# Shaping a minibinder against a plant C2 domain

The target is a C2 domain-containing protein from the olive family, Oleaceae, and the sequence used here may represent just one domain. The binding site spans several β-strands and neighboring loops, mixing hydrophobic side chains with charged and polar groups.

Target sequence: MVEEEPRAYLSVRLILARDIDGATMNLNGYRRRYQAILWVCPGDEYITDIAFGLPNPCWNCTSQFSIGIYEPYFLHVEVYRIGSKLDPGTSNGIVLVGKTRIPVPKLDHKICGSYVLVRPNYDAASGSGCIAEGQVVIGMETGRL

The binder has 83 residues and meets this surface with two strands and two helices.

Starting design: GESKIYIIVLFDYDEDGEPWVTFAIFEFESDEELEDYLEHLRQHVGPEGRIVVYEMESEEEAAEKFEDLYMREYERAARRARQ

Co-folded model of the target and the binder:
């Protein structure tokens, strides 16, 4: 009995989001609150602190995930606006602003990119399934454990 | 070598069958570097997924064109899902 597979780490730096949430801009937009959730494997999620500021909230935070070395992995990122009764035209609660699914780099590699956020188009009358708006700037690095 | 700017778009489907798009802007210093990255990306695509690459002259061109390119590739993926 032994561990079957070598393990690696994925280190993720979520720097900021850009140009998000523009369709909901209002007089109090500078006070909007945003939180991101990141994961590779379901059940092992990293949740950021709240960042303030439409349209470019900044977290500049780092998280680390344990992964295997033999299969393709994706980093999942979801950005949410934390609802406020002071935001006209929005529902209370947590609203998905956008999400992306990013291939994890090769072992022992580092990459930084801007990744477009997409969200469901809830206007079923148009037939379009998805809206692309905004990006997240993310650095990723893999290494061996 | 001389660096070039690329828009790389990955289309695939999630566990629920919903279309998924990743759109990224990268700078690579050689054709070899680009091809190495694309080979790695191919390991991340299922049988219904696609990788589309656009070469740009600058980051400014990429920012200018990304919305139209995204919508074009998304619509193409959506049509395939409906057939």
């Amino acid at each position: 009995m032994v561990e079957e597979e070598p393990r690696a780490y994925l280190s993720v730096r979520l720097i900021l989001a850009r140009d998000i949430d523009g369709a909901t801009m209002n007089l109090n937009g500078y006070r909007r609150r945003y939180q991101a959730i990141l994961w590779v494997c379901p059940g092992d999620e990293y949740i950021t602190d709240i960042a303030f500021g439409l349209p470019n909230p900044c977290w500049n935070c780092t998280s680390q995930f344990s992964i295997g070395i033999y299969e393709p992995y994706f980093l999942h990122v979801e950005v949410y606006r934390i609802g406020s009764k002071l935001d006209p035209g929005t529902s209370n609660g947590i609203v998905l602003v956008g999400k992306t699914r990013i291939p994890v780099p090769k072992l022992d590699h580092k990459i930084c990119g801007s990744y477009v956020l997409v969200r469901p188009n809830y206007d079923a009358a148009s037939g379009s399934g998805c809206i692309a708006e905004g990006q997240v700037v993310i650095g990723m690095e893999t290494g061996r454990l | 070598g001389e660096s070039k700017i690329y828009i790389i778009v990955l289309f695939d489907y999630d566990e629920d069958g919903e279309p998924w798009v990743t759109f990224a802007i990268f700078e690579f210093e050689s054709d070899e570097e680009l091809e190495d990255y694309l080979e790695h990306l191919r390991q991340h695509v299922g049988p219904e997924g696609r990788i589309v690459v656009y070469e740009m002259e600058s980051e400014e061109e990429a920012a200018e064109k990304f919305e139209d390119l995204y919508m074009r590739e998304y619509e193409r993926a959506a049509r395939r899902a409906r057939q």

All structures and outcomes here come from computer modelling, not from measurement. Each variant is built from, and compared with, the best design so far. Substitutions always refer to the binder.

## 1. p.Trp20Leu and p.Ala63Gln

Binder Trp20, on the second strand, rests against target Arg101, while binder Ala63, on the second helix, has no consistent partner. Together, the substitutions are predicted to strengthen binding greatly, and both are carried forward.

Leu20 still meets Arg101, and Gln63 hydrogen-bonds to target Gln135. Binder Phe28 also gains contact with target Ile111, and binder Glu59 forms a salt bridge with target Arg18. Glutamine's longer polar reach may help, but neither substitution can be credited alone.

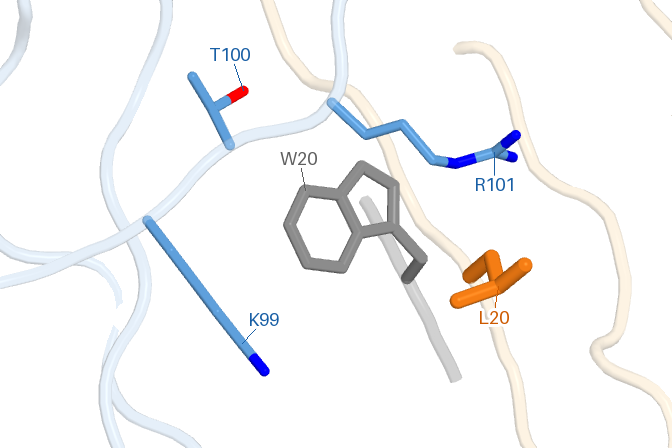
p.Trp20Leu beside target Lys99, Thr100 and Arg101, with the old side chain gray, the new one orange and target residues blue. Dashes in these pictures mark polar contacts in a single prediction; only those that persist from model to model count as bonds in the text.

## 2. p.Phe66Asp

On the binder's second helix, Phe66 lies against target Val116. Aspartate leaves predicted binding about the same and is not kept.

Asp66 retains the Val116 contact and hydrogen-bonds to target Gln135, while binder Gln63 loses its bond to that residue. Binder Glu67 gains contact with target Ala132. Exchanging one hydrogen bond for another plausibly brings little net benefit.

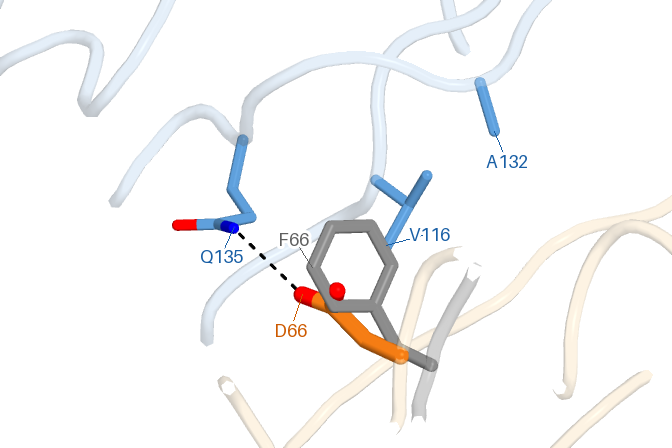
p.Phe66Asp with target Val116, Ala132 and Gln135.

## 3. p.Leu20Pro

Binder Leu20 touches target Arg101 from the second strand. Proline is predicted to weaken binding sharply, so leucine stays.

The variant cannot be placed reliably on the target. Proline lacks a backbone amide hydrogen and restricts backbone geometry, so it probably distorts the strand.

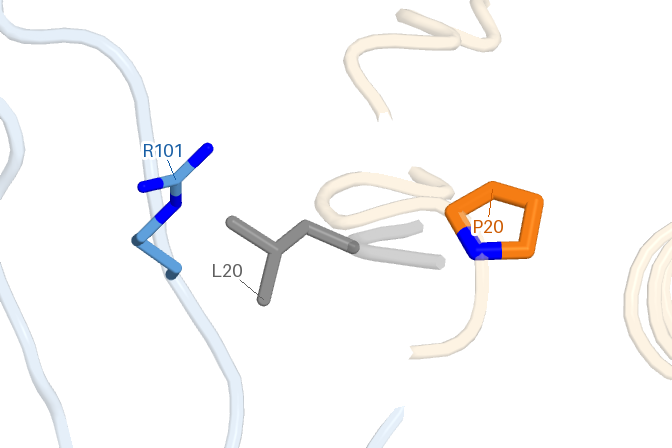
p.Leu20Pro near target Arg101.

## 4. p.Gln43Met

Gln43, on the binder's first helix, only grazes target Pro72. Predicted binding is essentially unchanged with methionine, and glutamine is retained.

Met43 makes the same marginal contact. A more hydrophobic side chain presumably offers little where there is so little surface to bury.

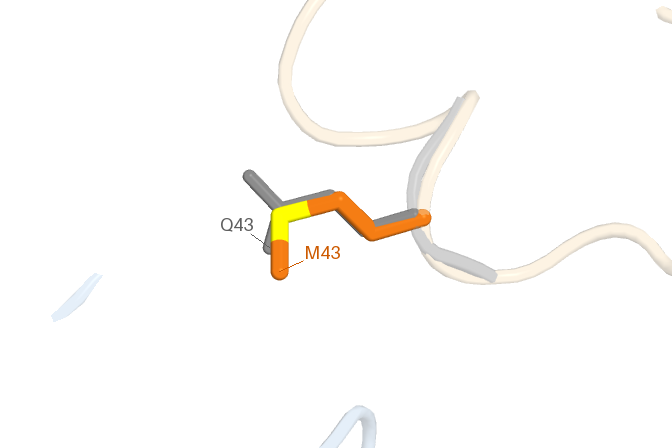
p.Gln43Met, with no target residue close enough to be drawn.

## 5. p.Ala24Gln

Binder Ala24, on the second strand, sits against target Tyr115. Glutamine is predicted to weaken binding and is set aside.

Gln24 still touches Tyr115, but binder Phe26 and Phe28 lose their contacts with target Cys112 and Ile111, respectively. The larger side chain may crowd a space suited to a methyl group, shifting the rest of the strand.

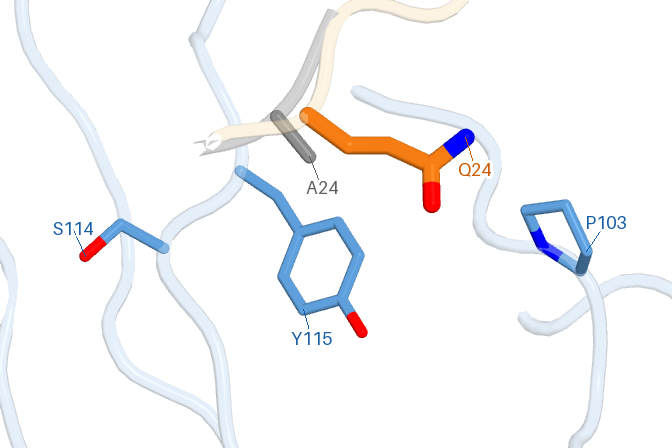
p.Ala24Gln among target Pro103, Ser114 and Tyr115.

## 6. p.Tyr74Arg

Binder Tyr74, on the second helix, leans on target Cys130. Arginine is predicted to weaken binding severely, so tyrosine remains.

No dependable bound arrangement emerges, leaving the new contacts unknown. A flexible, charged side chain may be a poor replacement for a broad aromatic face.

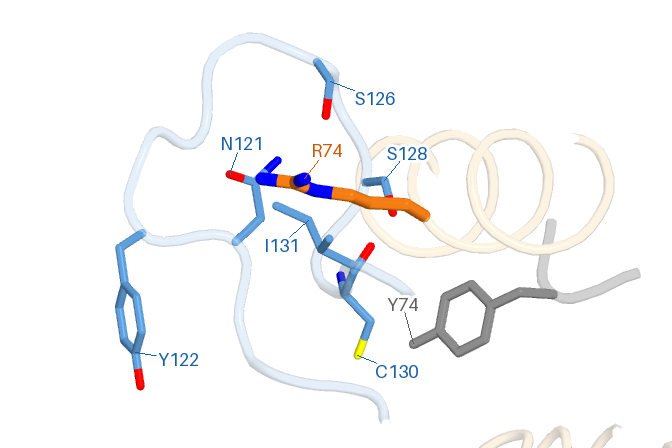
p.Tyr74Arg laid onto the earlier design's pose, near target residues including Tyr122, Ser128, Cys130 and Ile131.

## 7. p.Phe66Val

Binder Phe66, which contacts target Val116, now becomes a smaller hydrophobic residue. This is predicted to strengthen binding, and the variant becomes the best design so far.

Val66 only brushes target Val116 and Gln135, so direct contacts do not explain the gain. Removing the rigid ring may let the helix settle more comfortably, without the cost of partly burying a charge that aspartate might carry.

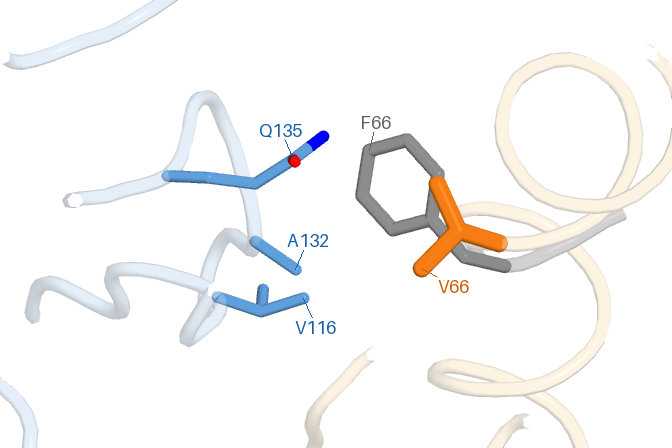
p.Phe66Val beside target Val116, Ala132 and Gln135.

## 8. p.Tyr70Gln

From the second helix, binder Tyr70 covers target Val118 and Ala132. Replacing it with glutamine is predicted to weaken binding greatly, and the change is dropped.

Gln70 touches target Val116 and Ala132 but misses Val118, and the salt bridge between binder Glu59 and target Arg18 disappears. A narrow polar side chain probably shields this hydrophobic patch less well than a ring.

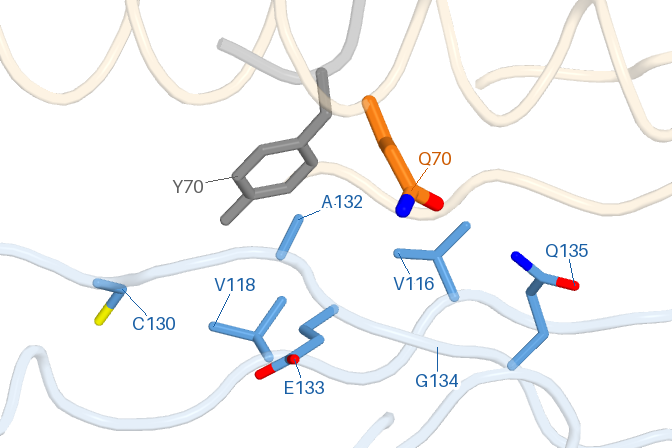
p.Tyr70Gln facing target residues including Val116, Val118, Cys130 and Ala132.

## 9. p.Ala24Gln and p.Gln63Met

Binder Ala24 contacts target Tyr115, and binder Gln63 hydrogen-bonds to target Gln135. The pair is predicted to weaken binding substantially, so neither is kept.

Gln24 stays against Tyr115, while Met63 loses the hydrogen bond and merely skims target Arg18 and Gln135. Binder Leu20 and Thr22 lose their interactions with target Arg101, as does binder Phe28 with target Ile111. Glutamine at position 24 is unfavorable alone, and removing the amide at 63 may add to the cost.

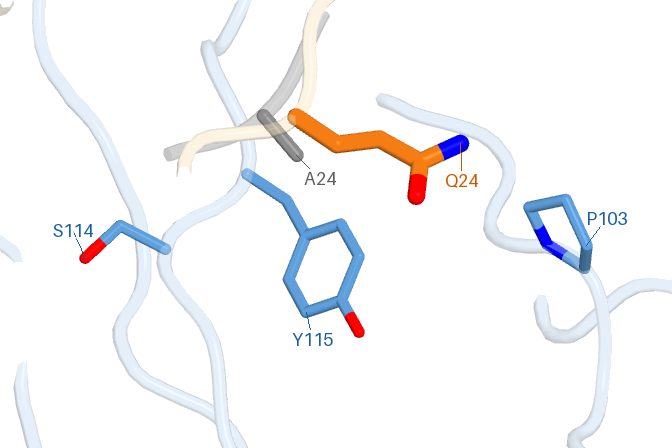
p.Ala24Gln with target Pro103, Ser114 and Tyr115.

## 10. p.Leu10Arg and p.Phe26Tyr

Binder Leu10, on the first strand, meets target Pro103. Binder Phe26, on the second, lies across target Ile111, Cys112, Gly113 and Tyr115. Predicted binding weakens sharply, and the variant is discarded.

Tyr26 keeps those contacts and adds a hydrogen bond to Tyr115. Arg10 trades Pro103 for target Phe74 and approaches target Arg101. Among other shifts, binder Leu20 leaves Arg101 and binder Gln63 loses its hydrogen bond. Repulsion between the arginines is a plausible cause, though the substitutions are not tested separately.

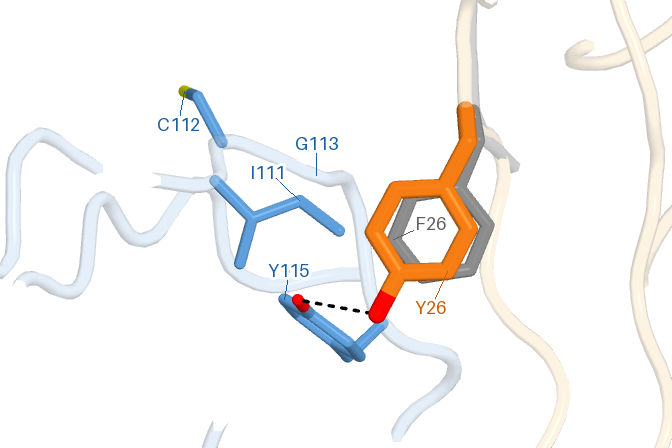
p.Phe26Tyr against target Ile111, Cys112, Gly113 and Tyr115.

## 11. p.Ile25Val and p.Phe28Tyr

On the binder's second strand, Ile25 forms a backbone hydrogen bond with target Ser114, and Phe28 touches target Ile111. These substitutions are predicted to weaken binding greatly and are not retained.

The modelled complex is too uncertain for contacts to explain why. Valine might loosen local packing, or tyrosine's hydroxyl might sit poorly in nonpolar surroundings.

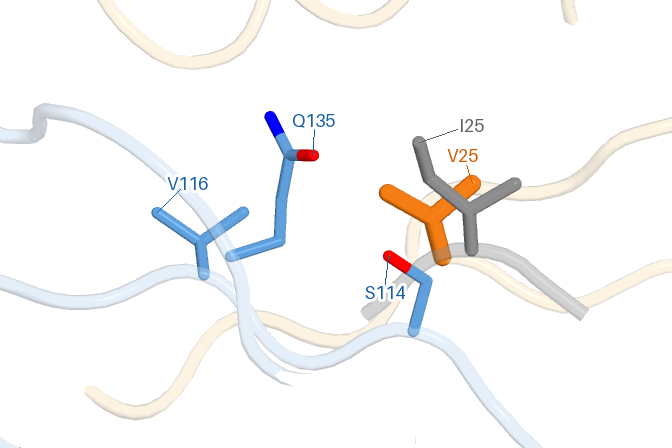
p.Ile25Val near target Ser114, Val116 and Gln135.

## 12. p.Leu20His and p.Glu59Lys

Binder Leu20 rests on target Arg101, while Glu59, on the binder's second helix, pairs with the opposite charge of target Arg18. The combination is predicted to weaken binding, leaving the best design so far unchanged.

His20 maintains the Arg101 contact, but Lys59 finds no stable partner, and binder Gln63 loses its bond to target Gln135. Reversing the charge near Arg18 likely contributes, although histidine may too.

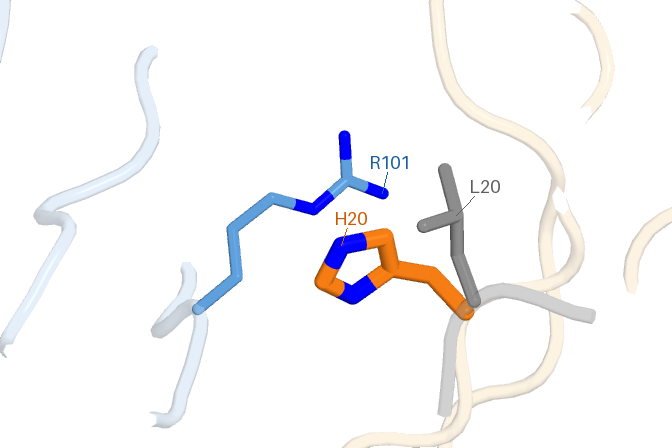
p.Leu20His beside target Arg101.

## 13. p.Ile25Met and p.Val66Met

Binder Ile25 pairs with the backbone of target Ser114, and binder Val66 lightly touches target Val116 and Gln135. Two methionines make no appreciable difference to predicted binding and are not adopted.

Met25 preserves the backbone bond and adds packing against Ser114, while Met66 reaches all three target residues. Binder Phe26 loses contact with target Cys112. That loss, or the cost of ordering flexible side chains, may offset the added packing.

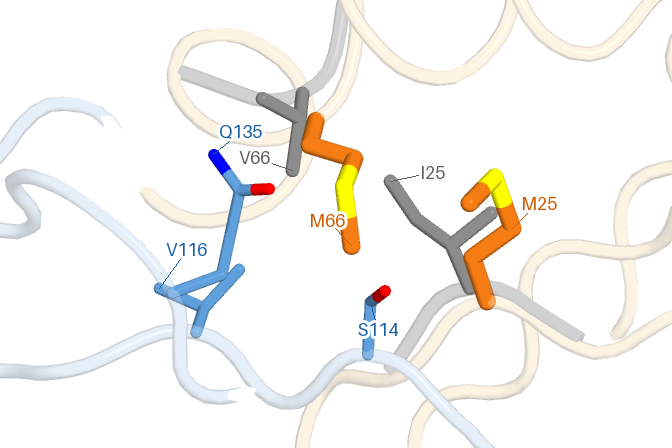
p.Ile25Met and p.Val66Met with target Ser114, Val116 and Gln135.

## 14. p.Ile25Asn and p.Leu41Ile

Binder Ile25 bonds through its backbone to target Ser114, and Leu41, on the binder's first helix, contacts target Pro103. This variant is predicted to weaken binding severely and is set aside.

Both interactions survive, and binder Gln43 and Tyr74 even gain contacts with target Pro72 and Gly129, respectively. The contacts therefore do not explain the decline. Asparagine's low preference for strands, or β-branched isoleucine in a helix, might strain the binder itself.

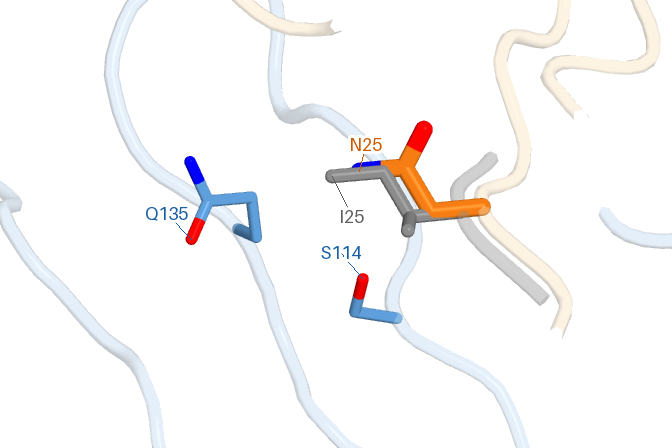
p.Ile25Asn near target Ser114 and Gln135.

## 15. p.Thr22Ala and p.Glu67Val

Binder Thr22, on the second strand, hydrogen-bonds to the backbone of target Arg101. Binder Glu67, on the second helix, just reaches target Ala132. Changing both is predicted to weaken binding greatly, so neither change persists.

Ala22 loses the hydrogen bond, Val67 remains at the fringe of Ala132, and binder Phe26 parts from target Cys112. Both substitutions remove polar groups, and either loss could matter.

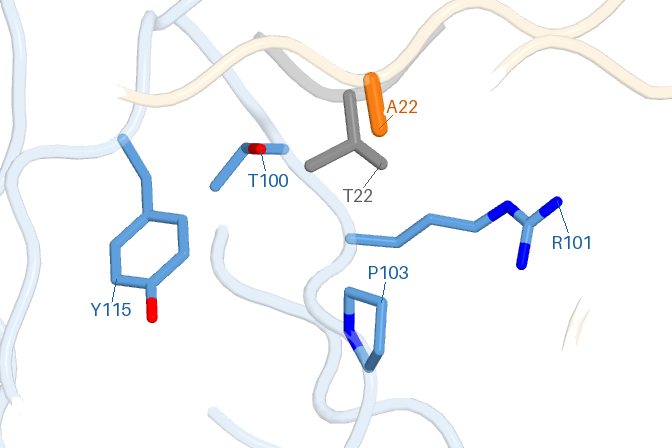
p.Thr22Ala with target Thr100, Arg101, Pro103 and Tyr115.

## 16. p.Thr22Ser, p.Phe23Ala and p.His44Phe

Binder Thr22 bonds to the backbone of target Arg101, while its neighbor Phe23 both touches target Val116 and pairs with its backbone. Binder His44, on the first helix, contacts target Pro72, Phe74 and Pro103 and hydrogen-bonds to the backbone of target Tyr73. The trio is predicted to strengthen binding, and all three are carried forward.

Ser22 only grazes Arg101, so the hydrogen bond there is dispensable in this setting. Ala23 keeps both Val116 interactions, and Phe44 keeps the packing without the hydrogen bond. Binder Ile25, Gln63 and Val66 gain packing against target Ser114, Arg18 and Gln135, respectively, while binder Leu20, Phe26 and Gln63 lose their links to target Arg101, Cys112 and Gln135. Phenylalanine may better suit the nonpolar patch, and smaller strand residues may ease the fit, but their effects cannot be separated.

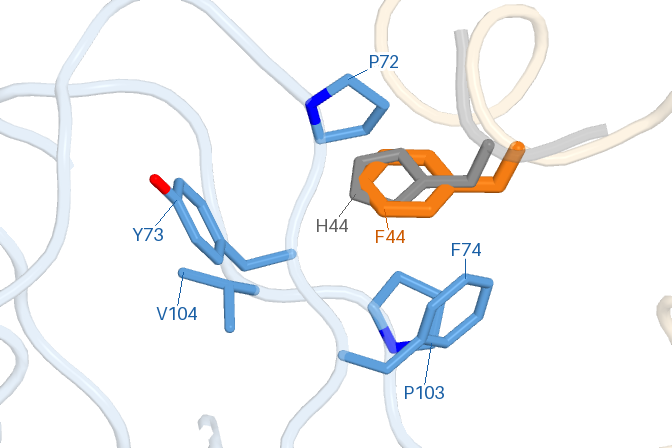
p.His44Phe among target Pro72, Tyr73, Phe74, Pro103 and Val104.

## 17. p.Ala23Ser, p.Val66Glu and p.Tyr70Leu

Binder Ala23, Val66 and Tyr70 all touch target Val116. Val66 also meets target Gln135, and Tyr70 covers target Val118 and Ala132. Predicted binding weakens sharply, and the variant is dropped.

Ser23 retains only its backbone bond, Glu66 loses Gln135, and Leu70 misses Ala132. Binder Glu67 gains contact with Val116, while binder Gln63 leaves target Arg18. Added polarity around Val116 and the missing aromatic ring could both contribute.

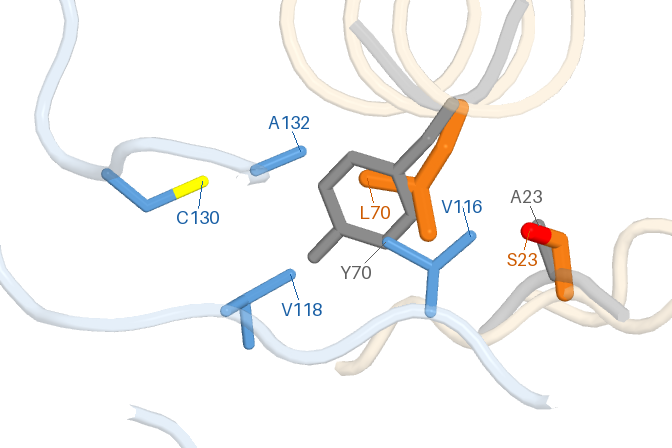
p.Tyr70Leu and p.Ala23Ser with target Val116, Val118, Cys130 and Ala132.

## What this target wants from a binder

The best design overall is variant 16, which carries p.Trp20Leu, p.Thr22Ser, p.Phe23Ala, p.His44Phe, p.Ala63Gln and p.Phe66Val. It is predicted to bind far more strongly than the start, with a confidently modelled interface.

Final design: GESKIYIIVLFDYDEDGEPLVSAAIFEFESDEELEDYLEHLRQFVGPEGRIVVYEMESEEEAQEKVEDLYMREYERAARRARQ

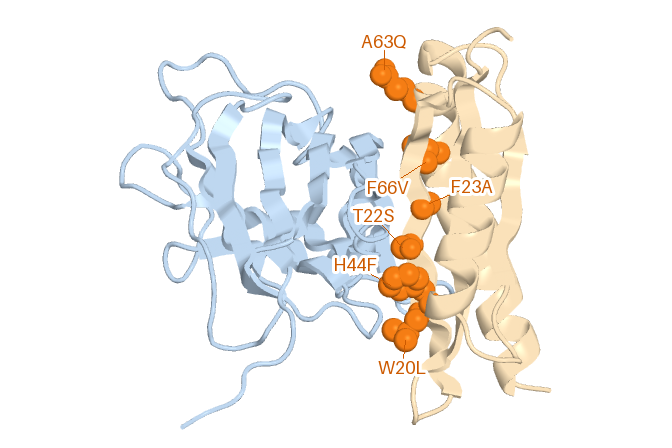
The final complex, with the target pale blue, the binder pale orange and side chains that differ from the start as orange spheres.

The predictions favor a binder strand whose backbone pairs with target Val116 and Ser114 through positions 23 and 25. Alanine suffices at 23, and isoleucine or methionine appears to suit 25. Alongside, a small Ala24 fits against target Tyr115, and binder Phe26 and Phe28 cover target Ile111.

They also favor hydrophobic cover on either side. Binder Leu10, Leu41 and Phe44 gather around target Pro103, while the rings of binder Tyr70 and Tyr74 cover target Val116, Val118, Ala132 and Cys130. At binder position 66, valine is preferred to phenylalanine. Polar contacts complete the modelled interface, including binder Asp36 and His40 with target Lys106, and binder Glu67 with target Gly134 and Gln135.

The clearest changes to avoid are proline at binder position 20, glutamine at 24, and swapping the tyrosines at 70 or 74 for flexible polar side chains. With less certainty, since they come in combinations, the predictions also disfavor positive charges facing target Arg101 or Arg18.